# Designing a minibinder against pseudoazurin

The target is pseudoazurin from Alphaproteobacteria: MLTRRNFMFSVAAMAGTGSALACPAPASVGNAHSVLMLNAACGDPDTPNVFEPAILRIKPGDSVTFVPTDAGHNSASKRGMIPNGADAWNGAMDTNLTVEFPIPGIYGHICLPHYEWGMVGLIVVGNDLSNLHSVKKVRHPGSARKVFRSLLKELEA

The starting design is a 70-residue minibinder: MTEEEFEERFEELKERLKEIEDGGSLVDFDDLKEEIFELFAEIPSSKDPAYEELLDLWDEMMDLKIELEE

In silico complex, binder last:
């Protein structure tokens, strides 16, 4: 049992602490980026199992590391949701995985055990939305359909 | 796990997926999914060909769930 929970304690004292960002934060350093794999959305414990950021925008040739900040997650590219010619990926559970993105376009990815509950994300390389039509055609189980639809709508905003 | 042990367990999972497909019911779906993830955990690398085969079965299982939810 945790004797002291920094973010829960910060929430209890939030009027006096200014610790609004007790959550882990993804990083971008030059051409290297991260996506965190979390049991709960930052600042919203009622939204379980998320990638943060849910949409990551990078340049062609940049890399992304999928970080198992919480246990029980992975990232795999979703079939039919990556640009033609791009390499698929499938990370082992609870493992840092670094993927390079030389080909521009939209990349959909999922957490295999939590896919049908909506643990999904997008990586947009080079601001290239040319495969958006193809990505929108992919069908999804359970809550993944609504989450991907919301994320894809955000790209059009 | 040996190649023979994987093949035997993999074939059992395929049979169970076929039973769900033939029965048209998702009642056993979560139990099958749990066993698939137990097998994933026994494969030493996600680059192993056995991992790729199991991922294909997982995709089939999700496609079946989509079809049965309609």
């Amino acid at each position: 049992m945790l004797t002291r929970r920094n973010f829960m304690f910060s929430v209890a004292a939030m009027a006096g602490t200014g610790s609004a960002l007790a959550c882990p934060a993804p990083a971008s350093v030059g051409n290297a980026h991260s996506v965190l794999m979390l049991n709960a959305a930052c600042g919203d414990p009622d939204t379980p199992n998320v990638f943060e950021p849910a949409i990551l925008r990078i340049k062609p040739g940049d890399s992304v590391t999928f970080v198992p900040t919480d246990a029980g997650h992975n990232s795999a590219s979703k079939r039919g949701m990556i640009p033609n010619g791009a390499d698929a990926w499938n990370g082992a559970m609870d493992t840092n995985l670094t993927v390079e993105f030389p080909i521009p376009g939209i990349y959909g990815h999922i957490c295999l055990p939590h896919y049908e509950w909506g643990m999904v994300g997008l990586i947009v390389v080079g601001n290239d939305l040319s495969n958006l039509h193809s990505v929108k055609k992919v069908r999804h189980p359970g809550s993944a359909r609504k989450v991907f639809r919301s994320l894809l709508k955000e790209l059009e905003a | 796990m040996t190649e023979e042990e994987f093949e035997e367990r993999f074939e059992e999972l395929k049979e169970r997926l076929k039973e769900i497909e033939d029965g048209g019911s998702l009642v056993d779906f979560d139990d099958l999914k749990e066993e698939i993830f137990e097998l994933f955990a026994e494969i030493p690398s996600s680059k192993d060909p056995a991992y790729e085969e199991l991922l294909d079965l997982w995709d089939e299982m999700m496609d079946l769930k989509i079809e049965l939810e309609e």

The target's site combines hydrophobic residues (Ile110, Leu112, Pro113, Tyr115) with the charged Arg79 and Glu116, flanked by the loops carrying Asn90 and Arg139 to Gly142. The binder covers it mainly with helices 2 and 3. All structures and binding effects here are computed, not measured. Each variant makes one or more swaps in the binder and is compared with the running best.

## Helix 3 and the surrounding contacts

Lys65Tyr, in helix 3, greatly improves predicted binding. The lysine lies against the target's Glu116 and Pro141, forming a salt bridge with the former. Tyrosine gives up the bridge but keeps both neighbours, and the binder's Met62 and Glu69 now also reach Pro141. A broad aromatic ring probably suits the proline surface better than a flexible charged chain. This variant becomes the running best.

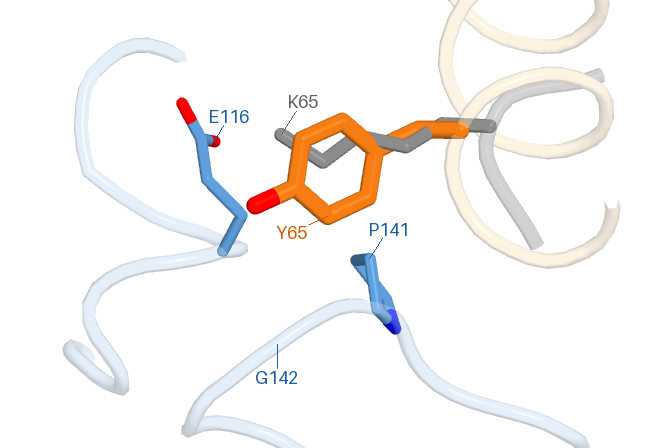
Lys65Tyr beside the target's Glu116, Pro141 and Gly142, with the old side chain gray, the new one orange and target residues blue. Only one of the repeated predictions is pictured each time, with dashes for its possible hydrogen bonds; the description keeps to bonds found in a majority of the models.

With Lys33Arg, Ser46Leu and Glu69Ile together, predicted binding is sharply reduced. In the running best, Lys33 in helix 2 pairs with the target's Glu116 and hydrogen-bonds to its Pro113 backbone, while the loop residue Ser46 grazes the target's Asn90. Glu69 rests on the target's Pro141 and hydrogen-bonds to its Gly142 backbone. The variant cannot be placed reliably on the target, so no swap can be singled out.

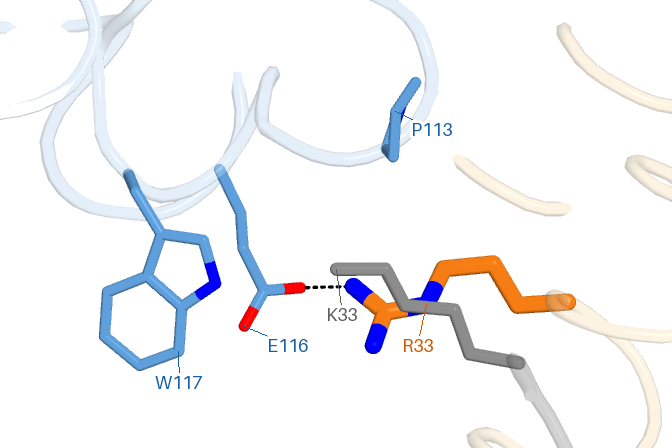
Lys33Arg with the target's Pro113, Glu116 and Trp117.

Glu69Asn alone reduces predicted binding by a wide margin. Asparagine holds neither contact with the target's Pro141 and Gly142. It can form hydrogen bonds, but it is shorter and uncharged, suggesting that glutamate's reach or charge matters at this end of helix 3.

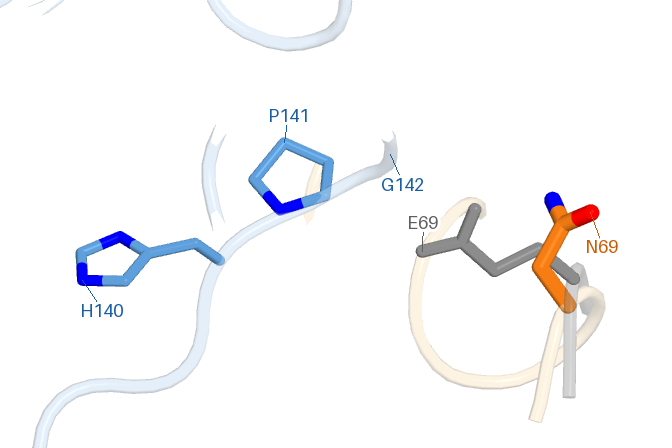
Glu69Asn near the target's His140, Pro141 and Gly142.

Combining Asp59Asn, Tyr65Met and Glu70Arg also leaves predicted binding much reduced. Asn59 settles against the target's Arg79, but Met65 loses the target's Pro141 and only brushes Glu116. At the binder's C-terminus, Arg70 turns a salt bridge with the target's Arg139 into a meeting of like charges. Both the missing ring and the repulsion are plausible causes.

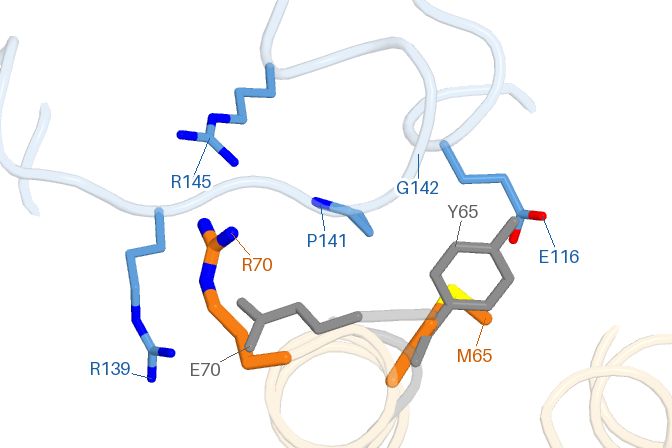
Tyr65Met and Glu70Arg with the target's Glu116, Arg139, Pro141, Gly142 and Arg145.

## The Asn90 loop and the binder's C-terminal end

Predicted binding is reduced by Ser46Arg, Tyr51Arg and Glu70Ala. Arg46 finds no lasting partner. Arg51, in helix 3, replaces tyrosine's light contacts with a hydrogen bond to the target's Gly91 backbone and a contact with Ala92. These gains apparently fail to offset the costs, which may include Ala70's inability to pair with the target's Arg139.

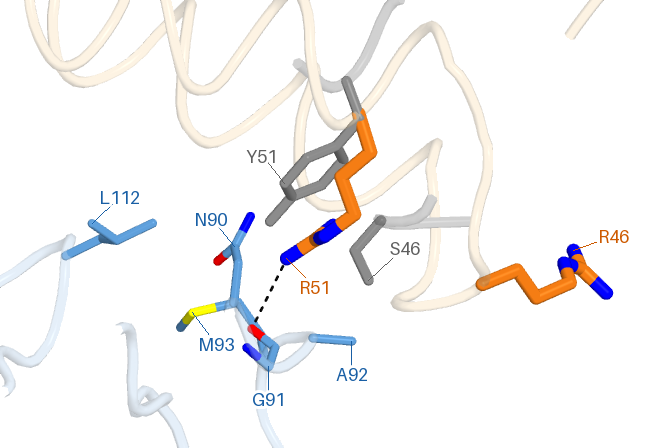
Tyr51Arg and Ser46Arg beside the target's Asn90, Gly91, Ala92, Met93 and Leu112.

The single swap Glu69Pro brings a large reduction in predicted binding. The contacts with the target's Pro141 and Gly142 vanish, the binder shifts, and its Glu70 parts from the target's Arg139. Proline lacks glutamate's carboxylate and may also distort the end of the helix.

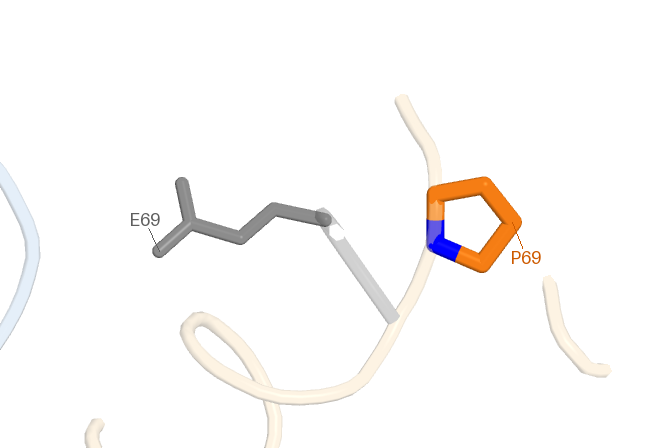
Glu69Pro, with the old binder laid onto the new pose.

When Lys33Leu, Phe37His and Glu70Ser are combined, predicted binding is heavily reduced. Leu33 still touches the target's Glu116 but can form neither the salt bridge nor the hydrogen bond to Pro113. Also in helix 2, Phe37 covers the target's Met93, Leu112 and Pro113, whereas the more polar histidine keeps only Pro113. Ser70 loses the target's Arg139. New contacts elsewhere, including the binder's Phe40 against the target's Leu112, seem insufficient to compensate.

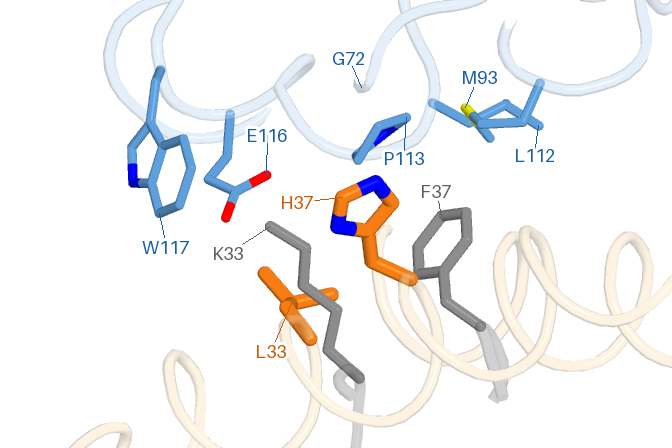
Phe37His and Lys33Leu with the target's Gly72, Met93, Leu112, Pro113, Glu116 and Trp117.

Glu69Arg strongly reduces predicted binding. Arginine keeps no stable hold on the target, and the neighbouring Glu70 again loses its salt bridge. Length alone is evidently not enough: a negative side chain probably suits this region, where the target presents Arg139 and Arg145.

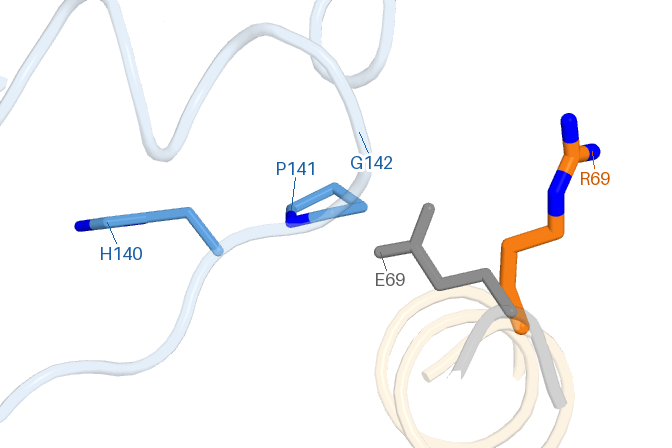
Glu69Arg near the target's His140, Pro141 and Gly142.

For Glu67Pro, predicted binding is again greatly reduced. The binder's Glu67 and Glu70 both lose their salt bridges to the target's Arg139. Proline cannot donate the backbone hydrogen bond a helix needs, so it may disturb the final turn of helix 3.

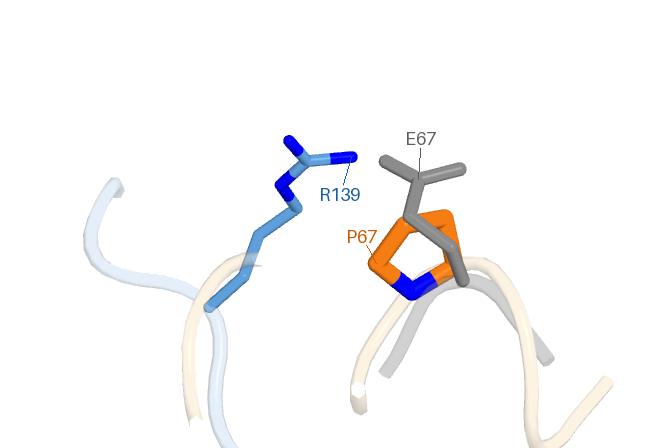
Glu67Pro and the target's Arg139.

## Along the length of helix 3

Tyr51Gln reduces predicted binding. The tyrosine only skims the target's Asn90, Gly91 and Leu112, and glutamine retains just a faint contact with Asn90. The binder's Leu55 also loses the target's Leu112, so the ring may help by supporting its neighbour.

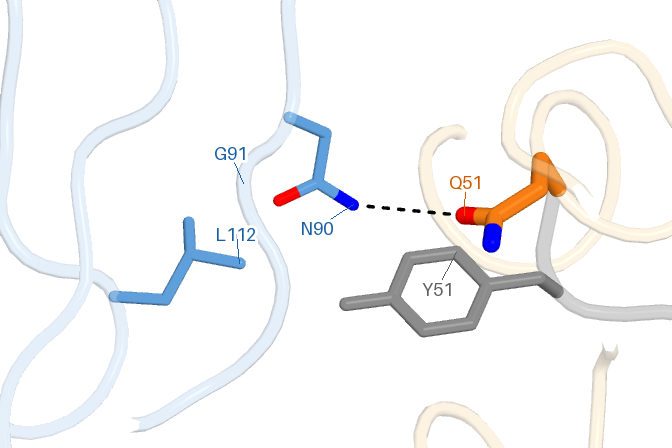
Tyr51Gln beside the target's Asn90, Gly91 and Leu112.

With Glu67Met, predicted binding is essentially unchanged, and the swap is not kept. Methionine gives up the salt bridge to the target's Arg139, but the bridge from the binder's Glu70 survives. The Glu67 bridge therefore looks dispensable, which supports the idea that proline does its harm through the backbone.

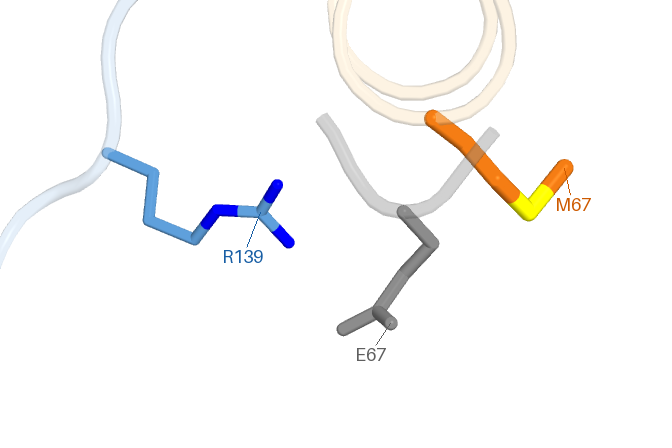
Glu67Met and the target's Arg139.

The trio Asp63Glu, Ile66Phe and Glu67Gln gives reduced predicted binding. Position 63 has no lasting target contact either way, and Phe66 meets the target's Arg139, His140 and Pro141 just as isoleucine does. Gln67 drops its salt bridge, and the binder's Glu70 loses its own as well. The bulkier ring might displace the end of the helix, though it is not tested alone.

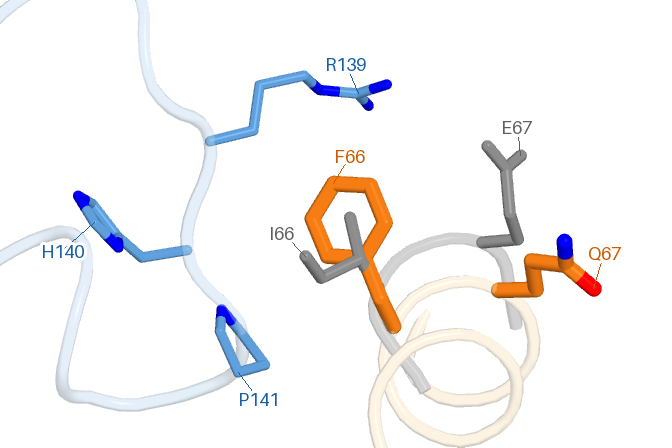
Ile66Phe and Glu67Gln with the target's Arg139, His140 and Pro141.

Thr2Ser, Trp58Tyr and Asp59Asn together improve predicted binding. Position 2 stays clear of the target, and Asn59 grazes the target's Arg79 much as aspartate does. Trp58 spreads over the target's Ile110, Leu112 and Tyr115, while the smaller tyrosine rests on Leu112 and hydrogen-bonds to its backbone. That bond is a plausible source of the gain, but no variant isolates it. All three swaps join Tyr65 in the new running best.

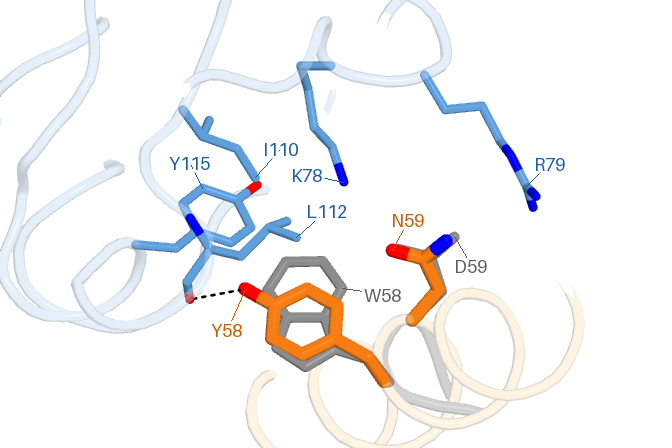
Trp58Tyr and Asp59Asn with the target's Lys78, Arg79, Ile110, Leu112 and Tyr115.

## Helix 2 and the outskirts of the site

Predicted binding is greatly reduced with Lys33Arg, Leu55Tyr and Glu70Gln. Arg33 preserves the links to the target's Pro113 and Glu116. Tyr55 keeps leucine's contacts with the target's Asn90 and Leu112, adding Arg79 and a hydrogen bond to the Ser77 backbone. However, Gln70 only brushes the target's Arg139, and the binder's Tyr65 leaves the target's Glu116. These losses may outweigh the additions.

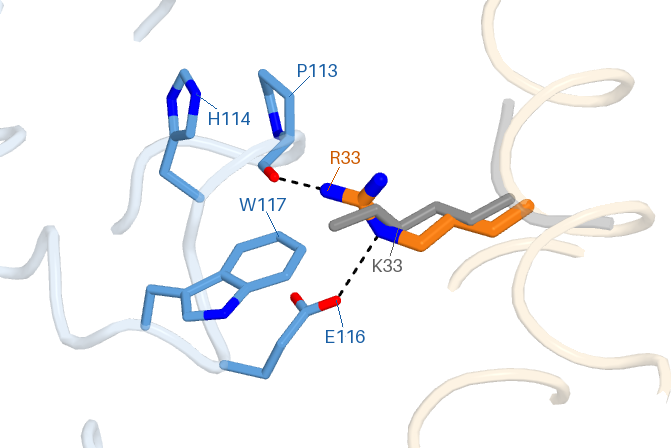
Lys33Arg with the target's Pro113, His114, Glu116 and Trp117.

Glu3Gln, in helix 1, leaves predicted binding about the same and is not carried forward. Neither side chain engages the target, so removing this charge would be expected to matter little.

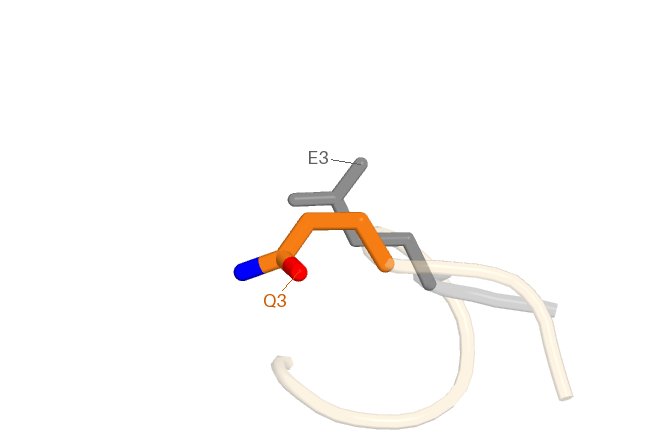
Glu3Gln on the binder.

After Ser46Pro, predicted binding is likewise practically unchanged. Proline sits against the target's Ala92, which serine merely grazes, and a loop generally accommodates proline more readily than a helix does. Some contacts lapse, including a salt bridge that Glu69 makes with the target's Arg145 in the running best. The swap is not adopted.

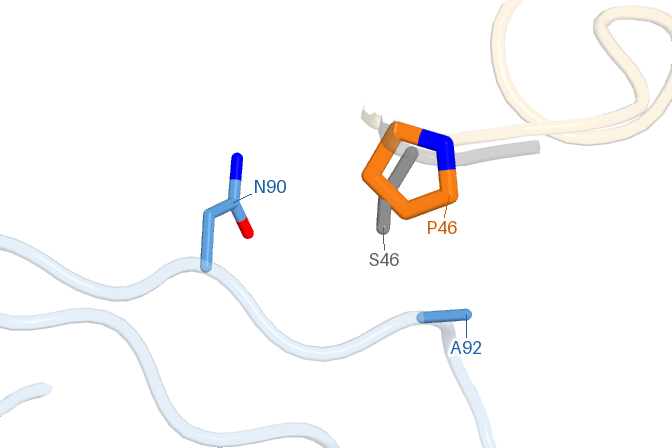
Ser46Pro beside the target's Asn90 and Ala92.

Phe37Pro, Glu69Arg and Glu70Asn reduce predicted binding severely. No dependable placement emerges, so the new contacts are unknown. The swaps remove the ring covering the target's Met93, Leu112 and Pro113, put proline into helix 2, and eliminate the acids facing the target's Arg139 and Arg145. Glu69Arg is already costly alone, but each swap could contribute.

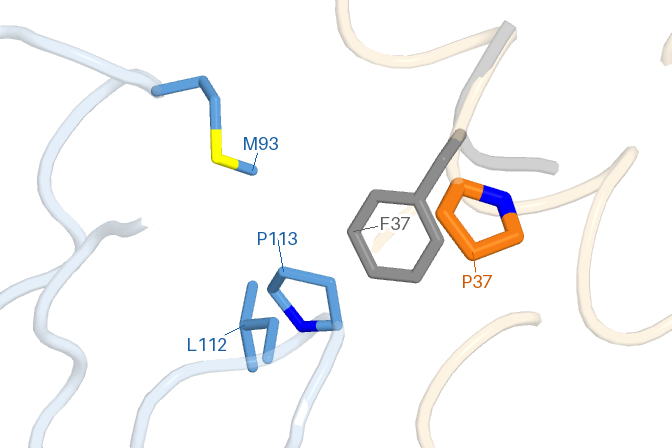
Phe37Pro with the target's Met93, Leu112 and Pro113, the variant laid onto the earlier design's pose.

## What the target wants

The best design overall carries Thr2Ser, Trp58Tyr, Asp59Asn and Lys65Tyr: MSEEEFEERFEELKERLKEIEDGGSLVDFDDLKEEIFELFAEIPSSKDPAYEELLDLYNEMMDLYIELEE

Its predicted binding is greatly improved over the start, and its interface is modelled with confidence.

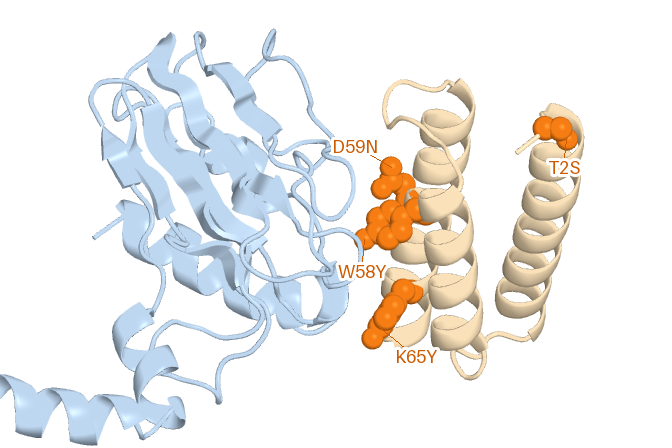
The final complex, with the target pale blue, the binder pale orange and side chains that differ from the start as orange spheres.

The clearest preferences in the predictions concern the target's Pro141 loop. They favor tyrosine at binder position 65, against Pro141 and Glu116, and glutamate at 69, reaching the Gly142 backbone. Met62 and Ile66 complete the binder's cover of Pro141. An acid at 70 also appears useful opposite the target's Arg139, although it is only ever replaced alongside other swaps.

Around the target's Leu112 and Pro113, the favored design places hydrophobic Phe37 and Leu55, a hydrogen-bonding Tyr58, and a positive Lys33 that pairs with the target's Glu116. Evidence for these comes from combined swaps. At binder position 51, tyrosine is preferred to glutamine despite its light contacts.

Binder positions 3, 46 and 67 tolerate the glutamine, proline and methionine tried there, respectively. The predictions argue against proline near the end of helix 3, positive charge facing the target's Arg139 and Arg145, and new contacts gained at the expense of the hold on its Pro141 loop.